The target was a PAS domain S-box protein from a Chitinophagaceae bacterium, possibly a single domain of it.

Target sequence: MFTNTGHLVSLFENATEGIVITNRQGMIIMVNPAAARMFGYDAIDLAGKQLEVLIPDRYHHHHHELREGFYKQPSNRSMGQNRDLYGRKKDGSDLAVEVSLSHYRFDEELFVIAFIIDITRRKEIEANMVKQQKNWKKSAARSAASMQNWKPRWRKEP

Starting minibinder sequence: MSLREMYKDILETFLDKLKKYGDEYAELIEFVKEQLERFDKSDNDKDVYKIFKIAFFVILVILQRREQRRR

Backbone model:
């Protein structure tokens, strides 16, 4: 009856993605170790807290509306791929994330499962690439300006 | 509410719902009752958290399999 459950528990514990499970009211039921680490919490301290502790204050009103919409029509969703999405760490700082939502329903009970990817490293790489492109454009503009002062000696004159 | 109380409330809610389906979930009902007894014997929140985690995934797996079979 229970042999496959050990593998599922192992996947939850060892996943590199953060996993956060909440009930219908947004109360955190449990988190895997990756989620605890990326948000800077001990996992046991998150159990029983509202999910909003992981969300920057500036988004709390909007998040409440999104949660209510999800409960009316639950579906698997991905967020943060096309625009910046942030979580809030225990120390109050932002955590850049991508989130995929799944759900489970039994009778009237609904549980939401959030899969969270920390994209801090990806954003750092992107920022460095933009900075390097900006430096190259400055160098190219200075070189082009120097060439504009140059007159071709072969140019004909009336 | 303590962690123990929160998890016991969740498991007891599952028990109440499972009993509606009669003998179909008899083994799962007994499993959940055993986990609730383990909460009473546990000395600390870390043990309670570990017990609940396993119980929750057992419940999820069994209920998901039964839902799939009914489709």
């Amino acid at each position: 009856m229970f042999t496959n459950t050990g593998h599922l528990v192992s996947l939850f514990e060892n996943a590199t993605e953060g996993i956060v499970i909440t009930n219908r009211q947004g109360m955190i039921i449990m988190v895997n170790p990756a989620a605890a680490r990326m948000f800077g919490y001990d996992a046991i301290d998150l159990a029983g807290k509202q999910l909003e502790v992981l969300i920057p204050d500036r988004y709390h009103h909007h998040h409440h509306e999104l949660r209510e919409g999800f409960y009316k029509q639950p579906s698997n969703r991905s967020m943060g791929q096309n625009r910046d999405l942030y979580g809030r760490k225990k120390d109050g700082s932002d955590l850049a994330v991508e989130v995929s939502l799944s759900h489970y329903r039994f009778d009237e009970e609904l549980f939401v499962i959030a899969f969270i990817i920390d994209i801090t490293r990806r954003k750092e790489i992107e920022a460095n690439m933009v900075k390097q492109q900006k430096n190259w454009k400055k160098s190219a503009a200075r070189s082009a300006a120097s060439m504009q002062n140059w007159k071709p000696r072969w140019r004909k004159e009336p | 509410m303590s962690l123990r109380e929160m998890y016991k409330d969740i498991l007891e809610t599952f028990l109440d719902k499972l009993k509606k389906y009669g003998d179909e979930y008899a083994e799962l009902i007994e499993f959940v009752k055993e986990q609730l007894e383990r909460f009473d014997k546990s000395d600390n929140d870390k043990d309670v958290y570990k017990i609940f985690k396993i119980a929750f995934f057992v419940i999820l797996v069994i209920l998901q399999r039964r839902e799939q079979r009914r489709r």

Every structure and effect described here rests on a computational prediction of the complex, not on measurement.

Under F52H+K53E+L63G, the predicted interface became far weaker than that of the parent, meaning the best design so far, here the starting one. All three positions lay in binder helix 3. F52 had rested on target I29, and L63 on target Y104 and F106, while K53 had lain against target F12 and M30 and formed a salt bridge with target E13. The variant could not be placed reliably on the target. Lost hydrophobic surface and an acid facing E13 were plausible causes, but their effects could not be separated. The parent was kept.

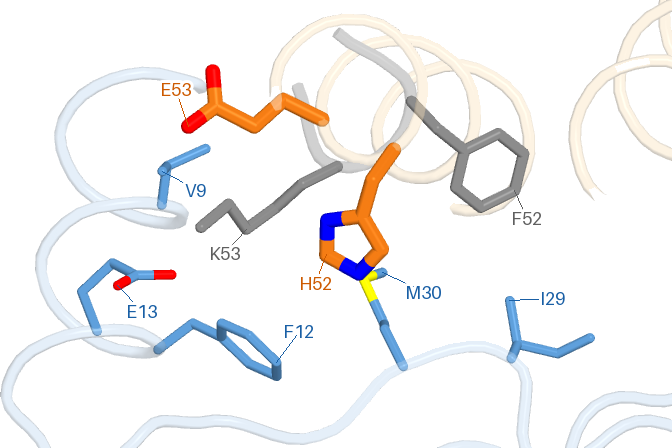
Binder K53E and F52H, laid onto the parent's pose near target F12, E13, I29 and M30, with old side chains in gray, new ones in orange and target residues in blue. Only one of the repeated predictions is pictured each time, with dashes for its possible hydrogen bonds; the description keeps to bonds found in a majority of the models.

After Y49W+K53F+F56L, predicted binding deteriorated sharply. In the parent's helix 3, Y49 had touched target M30 and I44 and hydrogen-bonded to the backbone of target V31, while F56 had covered target I21, M30 and F111. Again no dependable binding arrangement emerged. All the new side chains were hydrophobic, which suggested that this surface also required particular shapes or polar partners.

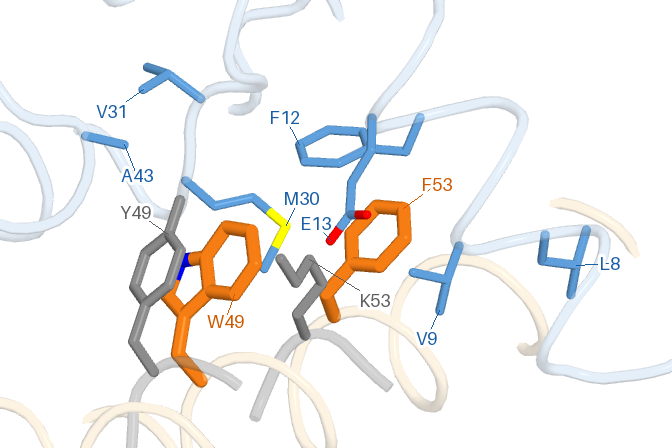
Binder K53F and Y49W, with target F12, E13, M30 and V31.

With Q64E, the binder showed about the same predicted affinity as the parent. This helix 3 position only grazed target Y104, whether as an amide or an acid, so the added charge probably had little to act on. Binder Y49 gained a contact with target A47, but the substitution was not adopted.

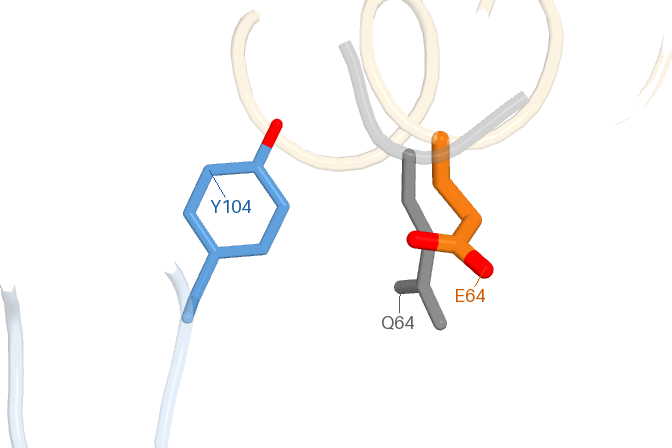
Binder Q64E beside target Y104.

E27Y rendered the binder less potent at binding in the prediction. In helix 2, both the glutamate and the tyrosine lay against target M1. The aromatic ring found no new partner, and the contacts did not explain the loss.

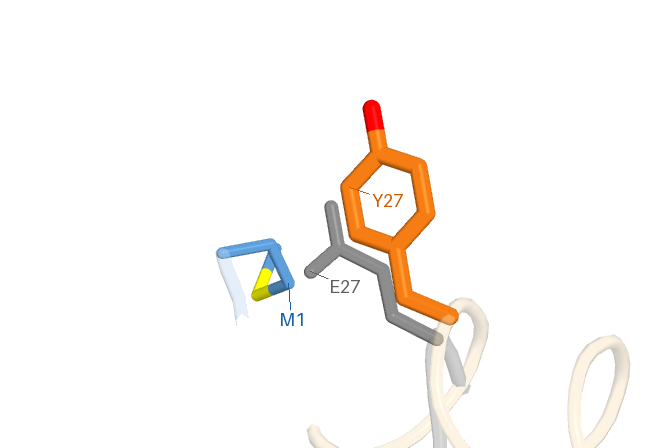
Binder E27Y beside target M1.

Under K53W, the modelled interface became much weaker. Tryptophan preserved this helix 3 position's packing against target F12, E13 and M30, but could not form the salt bridge to E13. New contacts from binder Y49 to target A43 and from binder I54 to target V9 did not compensate. Lysine probably suited the site because it offered both a hydrocarbon stem for the nonpolar residues and a positive tip for the acid.

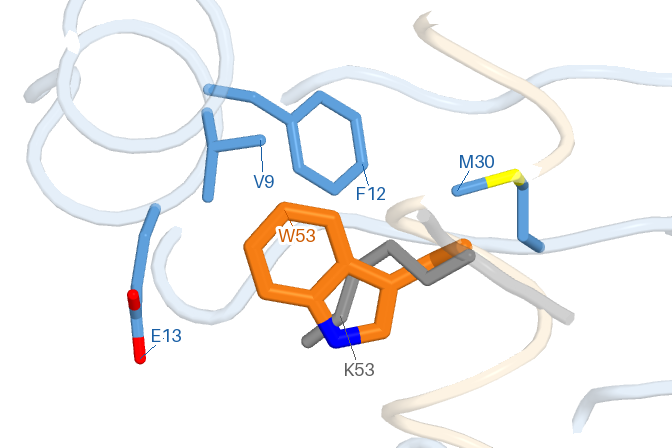
Binder K53W among target V9, F12, E13 and M30.

Computed binding deteriorated greatly after Y21W+F31E+F57M, which altered each of the three helices. Binder W21 still met target F106, and M57 retained the phenylalanine's partners, target L8, V9, F12 and M30. E31, however, scarcely reached target F2, where F31 had packed, and binder V58 also lost F2. A charge beside that hydrophobic residue, or a flexible chain replacing the ring at 57, may have been costly, but no single substitution could be blamed.

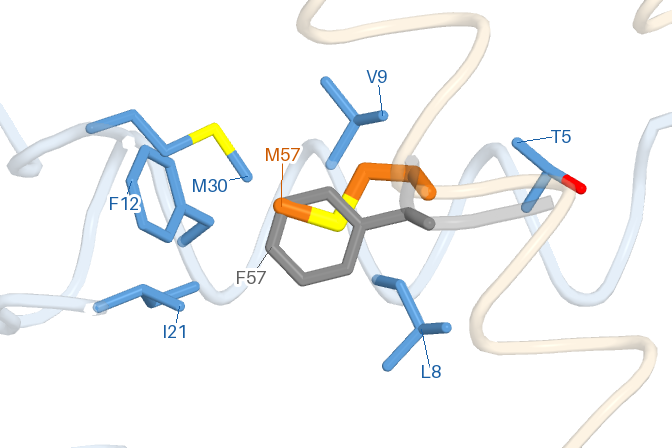
Binder F57M among target L8, V9, F12 and M30.

After K17G, the binder showed a gain in predicted affinity, and this variant became the parent. The helix 1 lysine had contacted target F106, D107 and E109 and formed salt bridges with target D107 and E108. Glycine only brushed F106 and D107, but its neighbours engaged further: binder I10 reached target F111, while binder T13 hydrogen-bonded to target E109 and binder F14 packed against it. Binder M6 and K53 lost packing with target A47 and E13, respectively. Removing the long side chain may have let helix 1 settle more favorably, outweighing both the salt bridges and glycine's usual cost in a helix.

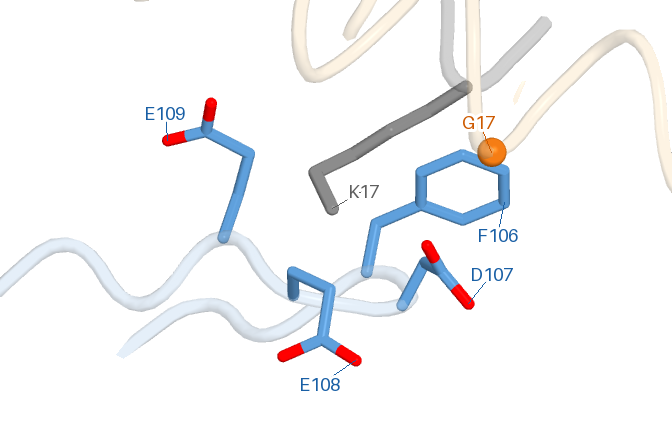
Binder K17G beside target F106, D107, E108 and E109.

F31Y left the binder's expected binding potency about level with the new parent's. Phenylalanine in helix 2 had leaned on target F2, whereas tyrosine held no consistent contact with the target. That particular contact therefore appeared dispensable, though the parent retained F31.

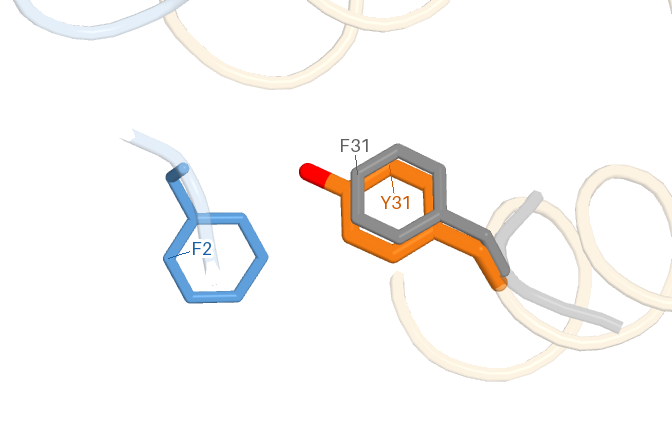
Binder F31Y with target F2.

Under I54T, the predicted interface became neither stronger nor weaker. Both side chains, on helix 3, only skimmed target T5. A smaller, more polar residue was probably tolerated because the position lay at the rim of the interface.

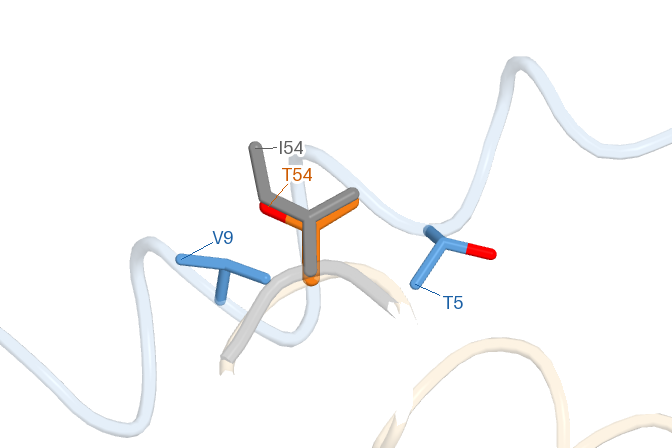
Binder I54T near target T5 and V9.

Modelled binding remained comparable after T13K+K46W+I54L. In helix 1, K13 stayed against target E109 but lacked the threonine's hydrogen bond. In helix 3, W46 made fuller contact with target I44 than lysine had, and L54 remained at the fringe of target T5. Binder F14, E27 and F31 lost their contacts with target E109, M1 and F2, respectively. Gains and losses may have cancelled, or all may have been small; none of the substitutions was carried forward.

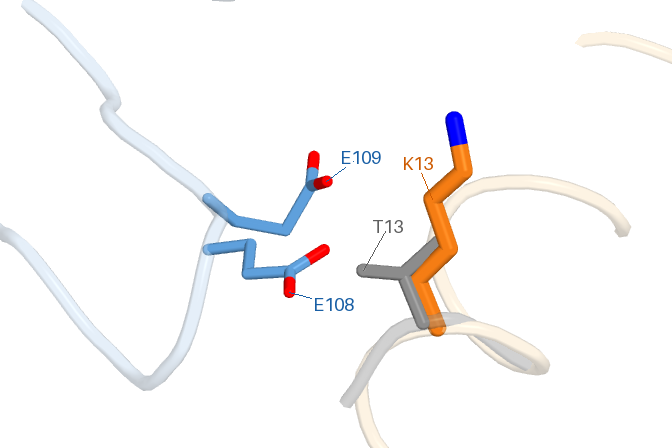
Binder T13K near target E108 and E109.

After I10R, the binder showed a large loss in predicted affinity relative to the parent. From helix 1, isoleucine had spanned target I29 and F111, both hydrophobic strand residues. Arginine abandoned them for a salt bridge with target E109, which in turn lost its hydrogen bond to binder T13 and its packing with binder F14. An ion pair was apparently a poor exchange for nonpolar packing on the strands.

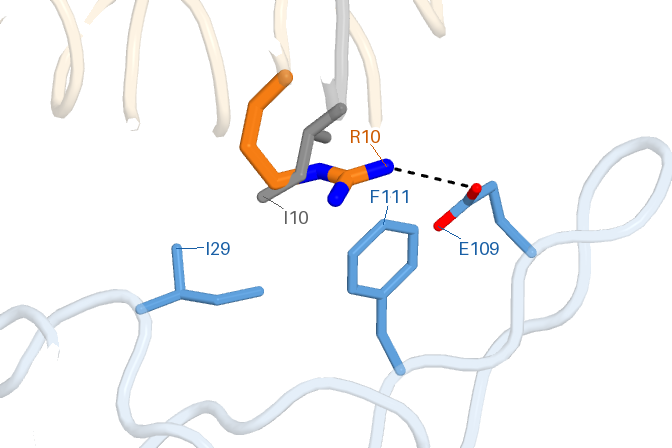
Binder I10R with target I29, E109 and F111.

Y49W rendered the binder far less potent in computed binding. The helix 3 tyrosine had nestled against target M30, I44 and A47 while hydrogen-bonding to the backbone of target V31. Tryptophan kept only I44, and binder K53 lost its contact with target M30. The larger ring, with no hydroxyl, probably could not reproduce the tyrosine's fit. This substitution may thus have contributed to the earlier loss under Y49W+K53F+F56L.

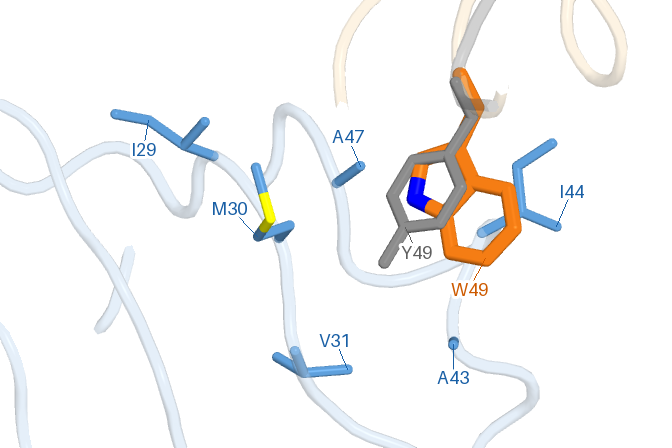
Binder Y49W among target M30, V31, I44 and A47.

Under V61F, the modelled interface stayed about as strong as the parent's. Valine in helix 3 had made only glancing contact with target N4, T5 and L8, and phenylalanine packed against all of them. The fuller contact brought no evident benefit, for reasons the structure did not reveal, and valine was retained.

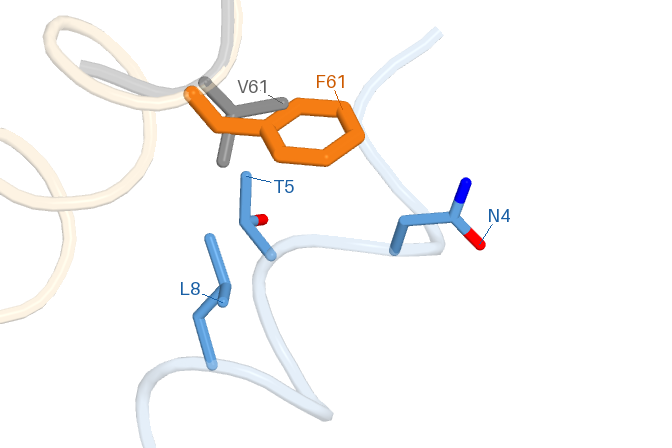
Binder V61F beside target N4, T5 and L8.

After F31Y+L63V+R71Q, predicted binding was essentially unchanged. This time Y31 in helix 2 did rest on target F2. In helix 3, the shorter V63 held target F106 but released target Y104, which binder F14 now reached. Binder F14 also lost target E109, and binder F52 lost target M30. Loop position 71 had no lasting target contact before or after. Position 63 seemed able to accept a smaller hydrophobic residue, but the parent stayed the same.

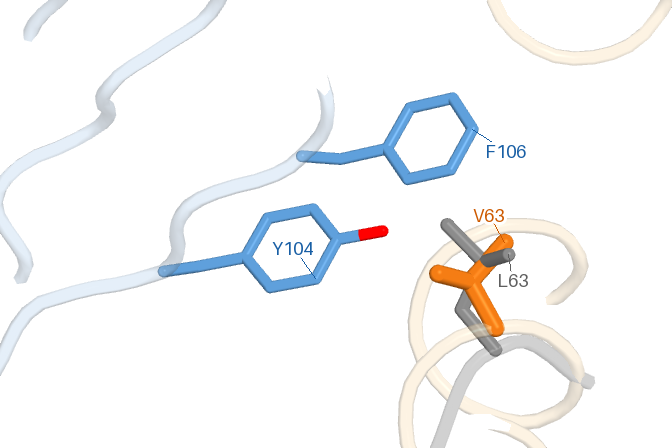
Binder L63V near target Y104 and F106.

With F14L, the binder showed parity with the parent in expected affinity. Leucine in helix 1 kept the same partners, target F106, E109 and F111, although the hydrogen bond from binder T13 to E109 and the contact from binder F31 to target F2 disappeared. Hydrophobic bulk seemed to matter more here than aromaticity. F14 remained in the parent.

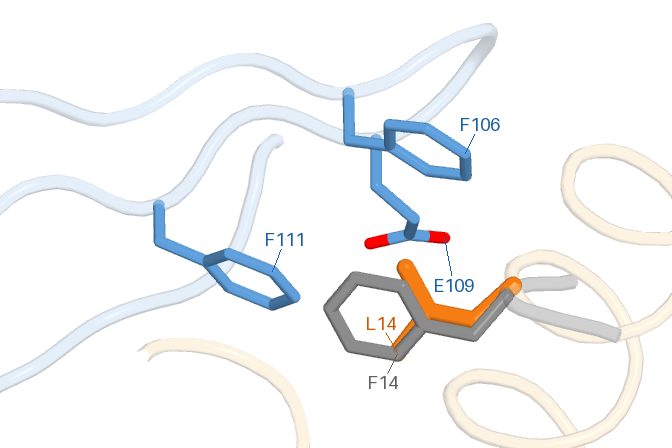
Binder F14L among target F106, E109 and F111.

Y7R was predicted to render the binder much less potent at binding. The helix 1 tyrosine had both packed against target I29 and hydrogen-bonded to its backbone. With arginine, the binder's placement was too uncertain for new contacts to be read. Like Y49, Y7 probably served as an anchor by pairing a ring with a well-positioned hydrogen bond, a role that a flexible, charged chain would fill poorly.

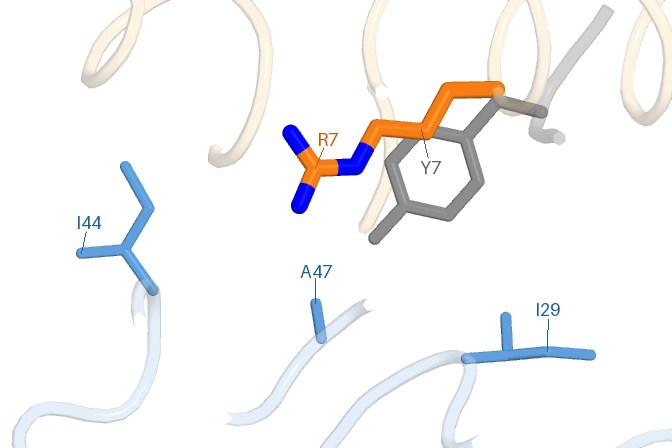
Binder Y7R with target I29, I44 and A47.

Under L60T+I62N+L63I, the predicted interface became stronger, and all three helix 3 substitutions were kept. T60 maintained the leucine's contact with target Y104. N62 only grazed target M1, where isoleucine had covered both M1 and F2, and I63 held target F106 while giving up Y104. In helix 1, binder T13 gained target E108 and binder F14 gained Y104. The helices may have seated themselves better, but a similar handover of Y104 had brought no gain in the variant containing L63V. The contacts thus did not fully explain the improvement, and no substitution could be credited alone.

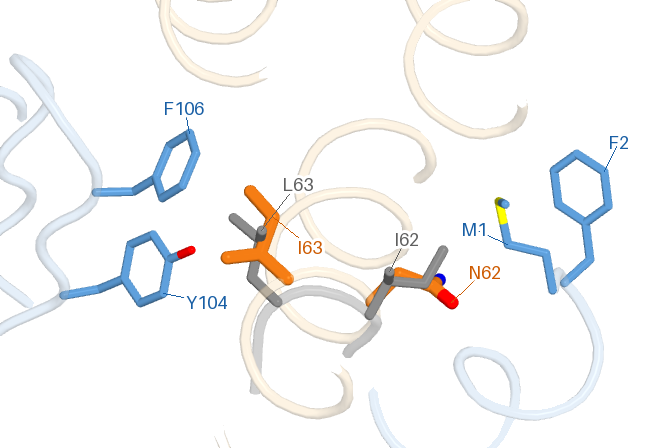
Binder L63I and I62N with target M1, F2, Y104 and F106.

The best design overall carried K17G+L60T+I62N+L63I. It had a confidently modelled interface and was predicted to bind better than the starting design.

Final sequence: MSLREMYKDILETFLDGLKKYGDEYAELIEFVKEQLERFDKSDNDKDVYKIFKIAFFVITVNIQRREQRRR

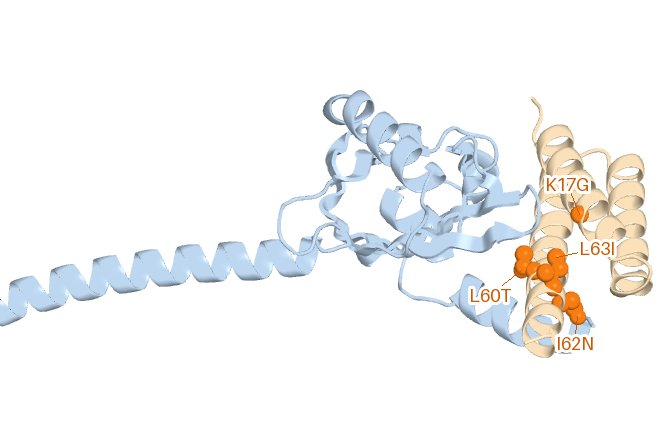
The whole final complex, with the target in pale blue, the binder in pale orange and side chains that differ from the start as orange spheres.

Taken together, the predictions favored a binder that covered the target's hydrophobic strands with helices 1 and 3 and secured them with specific polar bonds. The clearest preferences were tyrosines at binder positions 7 and 49, bonding to the backbone of target I29 and V31; a nonpolar residue such as isoleucine at 10, against target I29 and F111; and lysine at 53, paired with target E13. Binder F52, F56 and F57 completed the hydrophobic face, though none was tested alone. Position 14 accepted leucine or phenylalanine, and 63 accepted branched hydrophobic residues facing target F106.

The predictions also favored glycine over lysine at binder position 17, and T60, N62 and I63 as a set, while positions 54, 61 and 64 tolerated the changes tried. They disfavored arginine at 7 or 10, tryptophan at 49 or 53, and tyrosine at 27. Extra bulk or an extra salt bridge was not enough to improve predicted binding, and was best avoided where it displaced an anchoring bond or the packing on the target's strands.